The starting design was a 126-residue nanobody, modelled with all three CDRs against a surface of helices and adjoining loop on its target, a putative Spirochaetaceae enzyme of extracellular polysaccharide biosynthesis. All structures and binding outcomes here were computed, and none was measured experimentally.

The target, possibly one domain of the enzyme: MIVHIVMWRLKPDLDDKQDALKHIIGALESLPGTVPQIRSFEVGAPNLSTSPAGFDVALYSRFDSLEDLDAYRVHPAHQKVAELIQSLVSERAVVDYQA

The starting nanobody, numbered sequentially along its chain: QVQLVESGGGLVQAGGSLRLSCAVSGRISDFNPVGWFRQAPGKEREFVATILAFLDVELYADSVKGRFTISRDTAKNMVFLQMNSLKIEDTALYYCAVSLRYSLIGAGNPERYDYWGQGTQVTVSS

Structure prediction before any mutation:
Amino acid sequence: MIVHIVMWRLKPDLDDKQDALKHIIGALESLPGTVPQIRSFEVGAPNLSTSPAGFDVALYSRFDSLEDLDAYRVHPAHQKVAELIQSLVSERAVVDYQA
Amino acid sequence: QVQLVESGGGLVQAGGSLRLSCAVSGRISDFNPVGWFRQAPGKEREFVATILAFLDVELYADSVKGRFTISRDTAKNMVFLQMNSLKIEDTALYYCAVSLRYSLIGAGNPERYDYWGQGTQVTVSS
Repeated sequence: MIVHIVMWRLKPDLDDKQDALKHIIGALESLPGTVPQIRSFEVGAPNLSTSPAGFDVALYSRFDSLEDLDAYRVHPAHQKVAELIQSLVSERAVVDYQA
Repeated sequence: QVQLVESGGGLVQAGGSLRLSCAVSGRISDFNPVGWFRQAPGKEREFVATILAFLDVELYADSVKGRFTISRDTAKNMVFLQMNSLKIEDTALYYCAVSLRYSLIGAGNPERYDYWGQGTQVTVSS
């Protein structure tokens, strides 16, 4: 089981950060069911006052194998979502690990 | 609130074609799947097709693949079902529906759809 965690920070100069967040979340949430290799997929944004937020969106995802993770990364639906996200964010952090 | 109005139903001979339209009003986006279902008398509602416009993904029931095409005009907030090579078995009340969930997981299940139209009748004669 491969866990793929990604966090993004929005560009500081966006006209409407809330709209950008909605688009990123909607795009990510559209992937399950279309990309069959996704085993689990959870998208979140800060909604608690527990710590200063460093990032604006987080993805927690699981795949059965490294092959499935690679198939996800090159899937046309994922590439469309990645292109949208790249246009809206200034930072991306990734952690991949075997569980 | 979301409202859906179907149109384009009617009587057609087997082998013919019809195009159904679904006008969607209210706040939905390209992330919301919009689908077509049908119900013949005495039968359960069955999946026909659904479209997720943001990803350009279309799903079809096996019984209609190659004969029916779903499409969406986002500028007009319209969804269409082009039905070719119609069979007597295609006779049913056709509904459009929209899901507030953004994924296609379970998109063939009527319970996944949150708003429904009133339906338009399609009758295929021999």

In CDR1, F31 lay against the target's helical H23, G26 and A27. In CDR2, F54 covered the target's A27, V81 and L84 and made a backbone hydrogen bond to K80, L55 sat against S30, T34 and A77, and D56 formed a salt bridge with K80. In CDR3, Y102 rested on the target's G26 and E29, while S103 and I105 met P32 in the loop. Each mutant was built on the incumbent, the best design so far, and compared with it. Swaps always refer to nanobody positions.

The first mutant combined F to Y at position 31 with L to I at position 55, and in summary it was a large predicted setback. It had no reliable pose, so its contacts could not be read. One swap added a hydroxyl to the ring beside the target's H23, G26 and A27, and the other reshaped the side chain against S30, T34 and A77. This mutant alone could not apportion the blame.

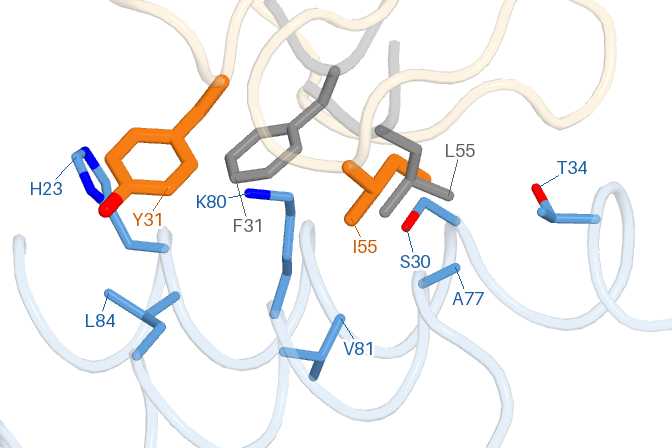
The swaps F to Y at 31 and L to I at 55 are shown near the target's H23, S30, T34 and A77, with old side chains gray, new ones orange and target residues blue. In every panel, a dashed line is a polar contact in that particular model; the discussion ignores those that don't recur across predictions.

With F to L at position 54 and Y to S at position 102, predicted binding fell sharply. Two rings went at once, one from the target's hydrophobic A27, V81 and L84 and one from G26 and E29. Both replacements offered less surface, and the nanobody found no convincing placement.

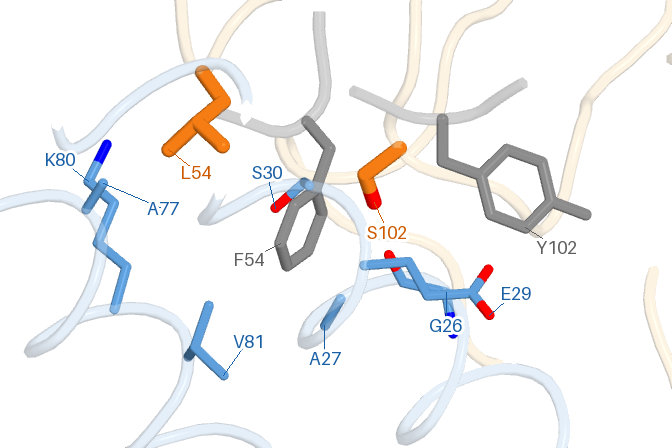
The swaps F to L at 54 and Y to S at 102 are shown with the target's G26, A27, E29 and V81.

Under Y to S at position 102 alone, modelled binding was much worse, again without a dependable pose. This swap was therefore damaging even with F54 intact. A glycine leaves an open spot on a helix where a flat ring can lie, and serine was probably too short to cover the target's G26 and reach E29.

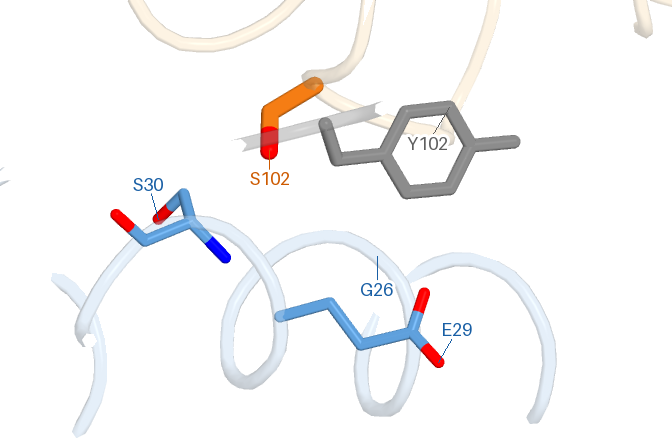
The swap Y to S at 102 is shown with the target's G26, E29 and S30.

Taken by itself, L to I at position 55 amounted to a severe predicted setback, with no trustworthy pose. Isoleucine matches leucine in size and is just as greasy, but it branches closer to the backbone. I read this as a shape requirement among the target's S30, T34 and A77. It was also enough to account for the first mutant, leaving tyrosine at 31 unjudged.

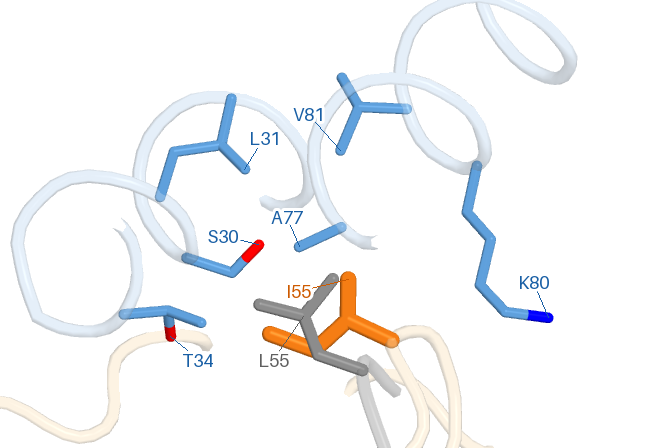
The swap L to I at 55 is shown among the target's S30, L31, T34 and A77.

When the swap was S to F at position 103, computed binding dropped steeply. Serine had sat against the target's P32, and the mutant could not be placed with confidence. Aromatic rings often stack well on proline, but there may have been no room for one here.

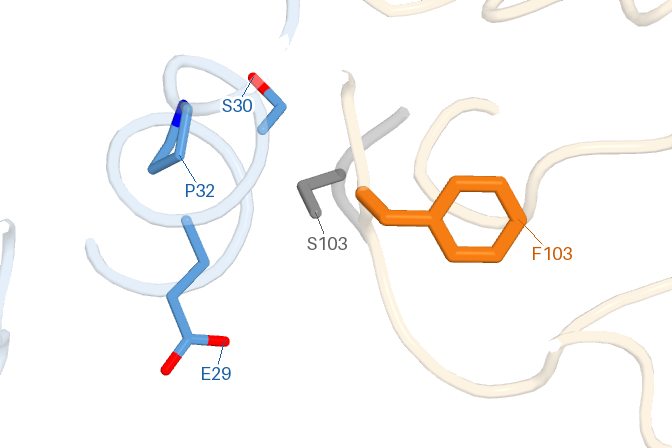
The swap S to F at 103 is overlaid on the incumbent's pose beside the target's E29, S30 and P32.

Under Y to V at position 102, predicted binding was worse, and the nanobody shifted. Valine lay against the target's K22 and H23, where tyrosine had covered G26 and E29. The nanobody's F31 left G26 and A27 and met L84, F54 lost A27, V57 picked up T34, and S103 reached G26. These new contacts apparently did not repay the losses, which suggested that the ring helped hold the nanobody in register along the helix.

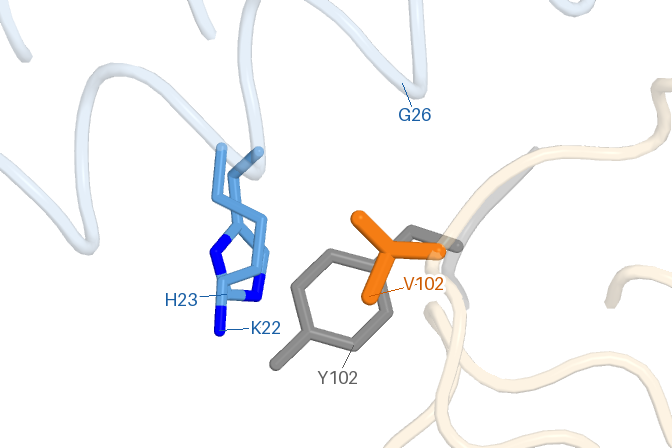
The swap Y to V at 102 is shown with the old nanobody laid onto the new pose, near the target's K22, H23 and G26.

Pairing L to I at position 55 with Y to V at position 102 was, in sum, a heavy predicted loss. Each swap had been harmful alone, and together they left no credible pose. Disturbing the contact at the target's G26 and E29 evidently did nothing to accommodate isoleucine near S30, T34 and A77.

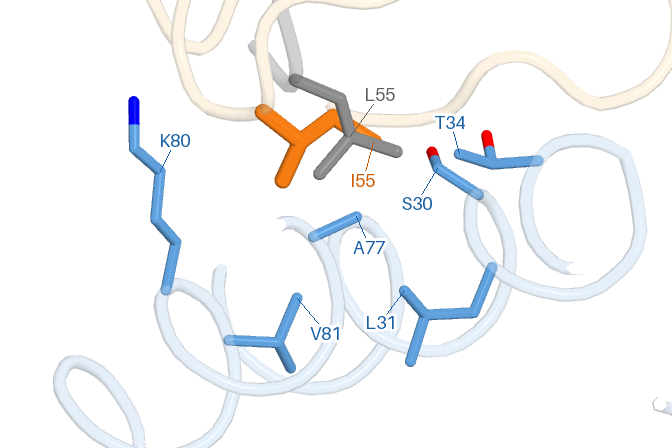
The swap L to I at 55 from this double mutant is shown with the target's S30, T34, A77 and V81.

With L to E at position 55 and S to A at position 103, expected binding went far down, and no placement was reliable. Glutamate brought a charge to the uncharged site formed by the target's S30, T34 and A77, while alanine only removed a hydroxyl beside P32. I would suspect the glutamate, though neither swap was tested separately.

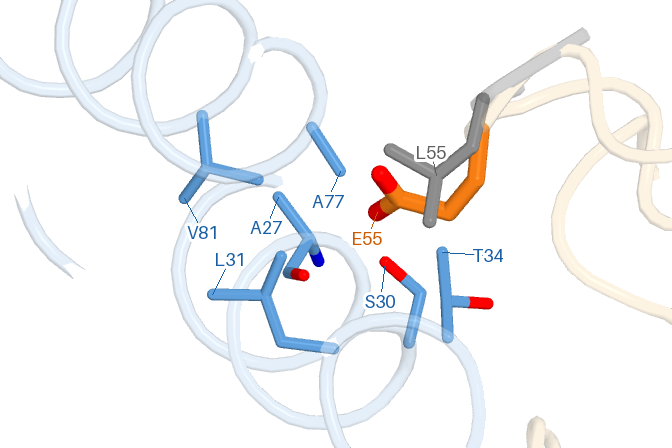
The swap L to E at 55 is overlaid on the incumbent's pose among the target's S30, L31, T34 and A77.

Under F to L at position 31 together with L to Q at position 52, predicted binding was essentially unaffected. L31 kept the target's G26 and A27 but lost H23. L52 had only grazed S30 and T34, and glutamine still grazed S30, while the nanobody's I105 gained a contact with G33. Unless the swaps offset each other, position 31 did not strictly need a ring and the peripheral position 52 could take a polar residue. The starting design remained the incumbent.

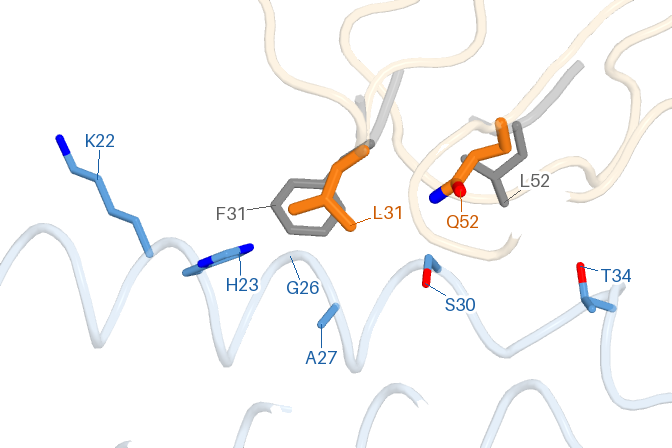
The swaps F to L at 31 and L to Q at 52 are shown with the target's H23, G26, A27, S30 and T34.

The verdict on D to Q at position 56 with S to D at position 103 was a predicted improvement. Q56 made no persistent contact, so the salt bridge to the target's K80 was gone, as was F54's backbone hydrogen bond to that residue. D103 stayed against the target's P32, and the neighbouring L104 gained a backbone-to-backbone hydrogen bond with that proline. Perhaps CDR3 seated better, and an exposed salt bridge is often worth little, but neither swap could be credited alone. Both were carried forward in the new incumbent.

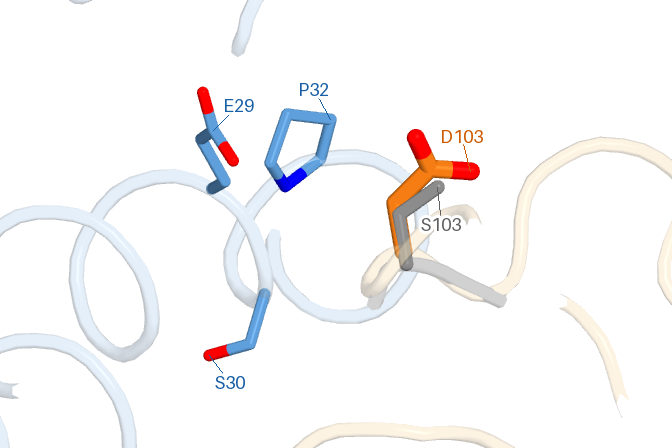
The swap S to D at 103 is shown with the target's E29, S30 and P32.

What followed L to K at position 55 and Y to D at position 102 was a steep fall in predicted binding, with no convincing pose. Lysine put a charge where leucine had fitted against the target's S30, T34 and A77. Aspartate replaced the ring, which in this incumbent covered G26, E29 and S30, and it may also have been repelled by E29. Either could have sufficed.

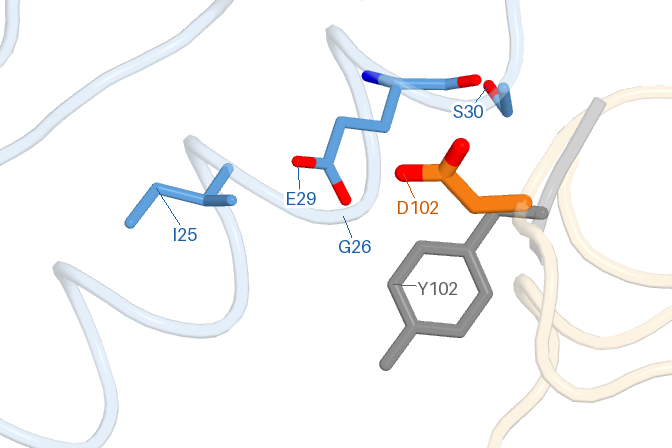
The swap Y to D at 102 is overlaid on the incumbent's pose near the target's G26, E29 and S30.

Under L to E at position 104, modelled binding was far worse and the pose became uncertain. Leucine's hydrogen bond to the target's P32 used only backbone atoms, which glutamate also has, so that contact did not explain the result. A second acid next to D103 may have unsettled CDR3.

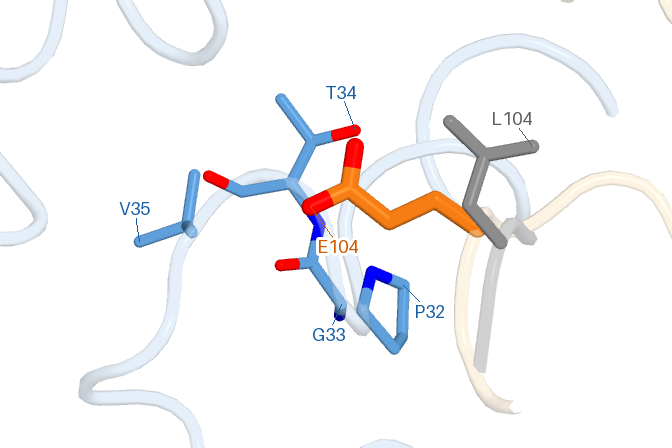
The swap L to E at 104 is overlaid on the incumbent's pose beside the target's P32, G33, T34 and V35.

In summary, V to D at position 57 was a major predicted setback. Valine had only brushed the target's T34, whereas aspartate pressed against it and made a hydrogen bond. Meanwhile the nanobody's L104 lost its bond to P32. The cost of stripping water from a carboxylate may have outweighed the added contact.

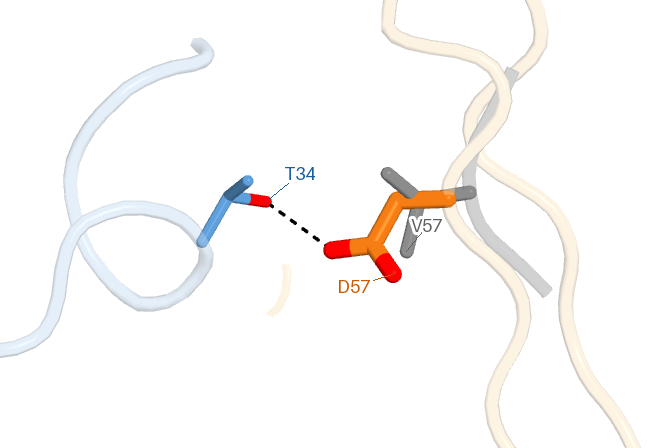
The swap V to D at 57 is shown beside the target's T34.

With F to I at position 31, computed binding declined sharply. Isoleucine kept the target's H23 and G26 but lost A27, and the pose shifted, taking both D103 and L104 out of contact with P32. Leucine had kept A27 and been tolerated in the earlier double mutant, so branching near the backbone seemed a likelier problem than loss of the ring.

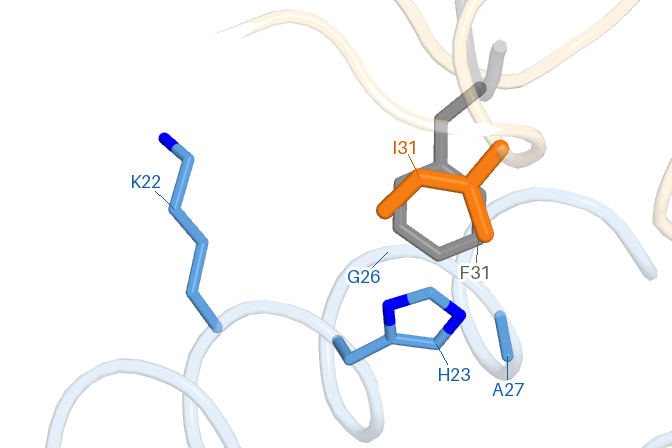
The swap F to I at 31 is shown with the target's K22, H23, G26 and A27.

Under I to R at position 105, predicted binding was better. Arginine kept isoleucine's contact with the target's P32 and added a hydrogen bond to the backbone of I38. Its long aliphatic stem could plausibly lie on the proline while the guanidinium reached a carbonyl beyond. L104's bond to P32 disappeared here too, so a predicted gain did not require it. This mutant became the incumbent, with Q56 and D103 retained.

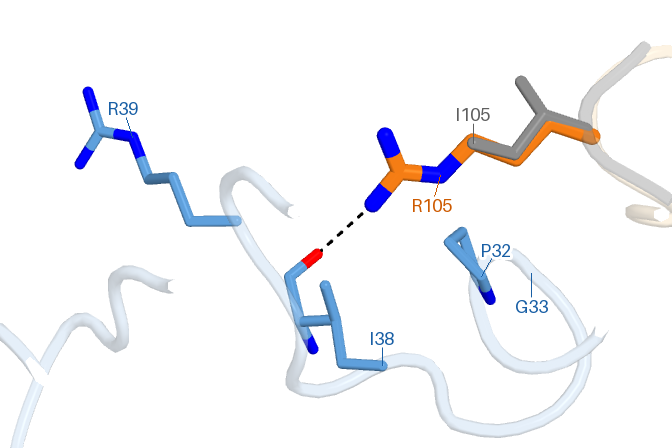
The swap I to R at 105 is shown with the target's P32, G33, I38 and R39.

The net result of F to N at position 54 was a large predicted setback, with no dependable pose. In the incumbent, the ring lay across the target's A27, K80, V81 and L84. Those nonpolar side chains and the lysine's stem made a greasy patch that a small polar amide was probably unable to cover.

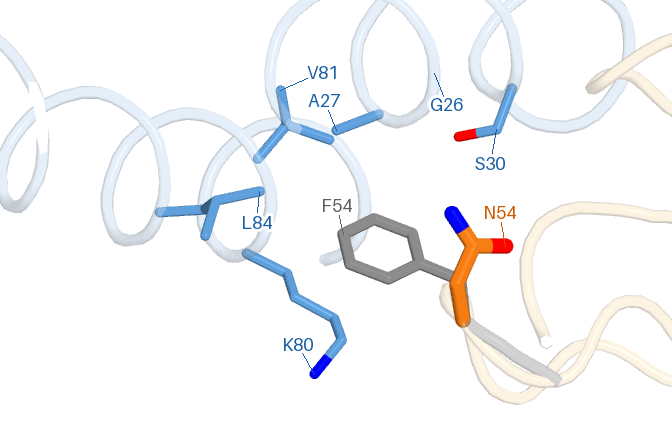
The swap F to N at 54 is overlaid on the incumbent's pose near the target's A27, K80, V81 and L84.

When the swap was V to R at position 57, expected binding fell a long way, and the nanobody could not be reliably placed. Valine's slight contact with the target's T34 did little to explain this. Since both charges had fared badly here, valine may have been supporting the shape of CDR2, or occupying a spot unsuited to charge.

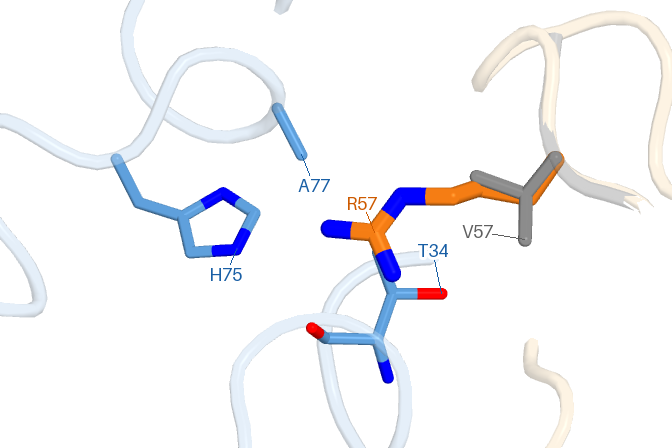
The swap V to R at 57 is overlaid on the incumbent's pose near the target's T34, H75 and A77.

The best design overall carried D to Q at position 56, S to D at position 103 and I to R at position 105. It was predicted to bind far better than the starting design, although its modelled interface was only moderately confident.

The final nanobody: QVQLVESGGGLVQAGGSLRLSCAVSGRISDFNPVGWFRQAPGKEREFVATILAFLQVELYADSVKGRFTISRDTAKNMVFLQMNSLKIEDTALYYCAVSLRYDLRGAGNPERYDYWGQGTQVTVSS

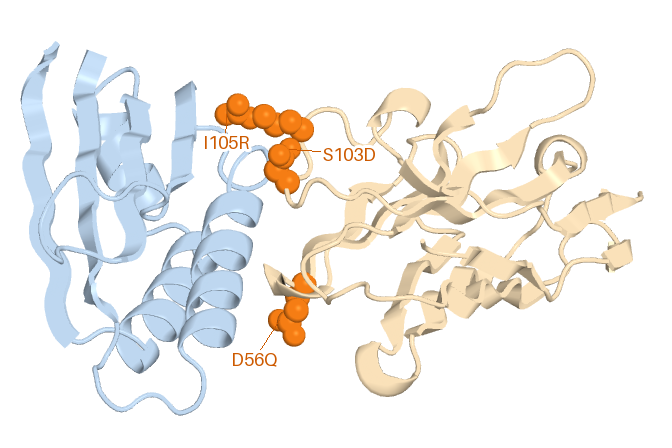
The whole final complex is shown with the target pale blue, the nanobody pale orange and the side chains that differ from the start as orange spheres.

For this target, the predictions favored well-shaped, largely hydrophobic side chains on the helices: F54 on the target's A27, K80, V81 and L84, L55 against S30, T34 and A77, and Y102 over G26, E29 and S30. Position 31 suited phenylalanine on H23, G26 and A27, with leucine apparently tolerated. At the loop, they favored arginine at 105, lying on the target's P32 and reaching the I38 backbone, and aspartate at 103, though only as tested with Q56. The salt bridge to the target's K80 appeared dispensable. They argued against isoleucine at 31 or 55, a small polar residue at 54, smaller side chains at 102, a bulky ring at 103, glutamate at 104, and either charge at 57. Charge at 55 also looked unfavorable, but was only tried alongside other swaps.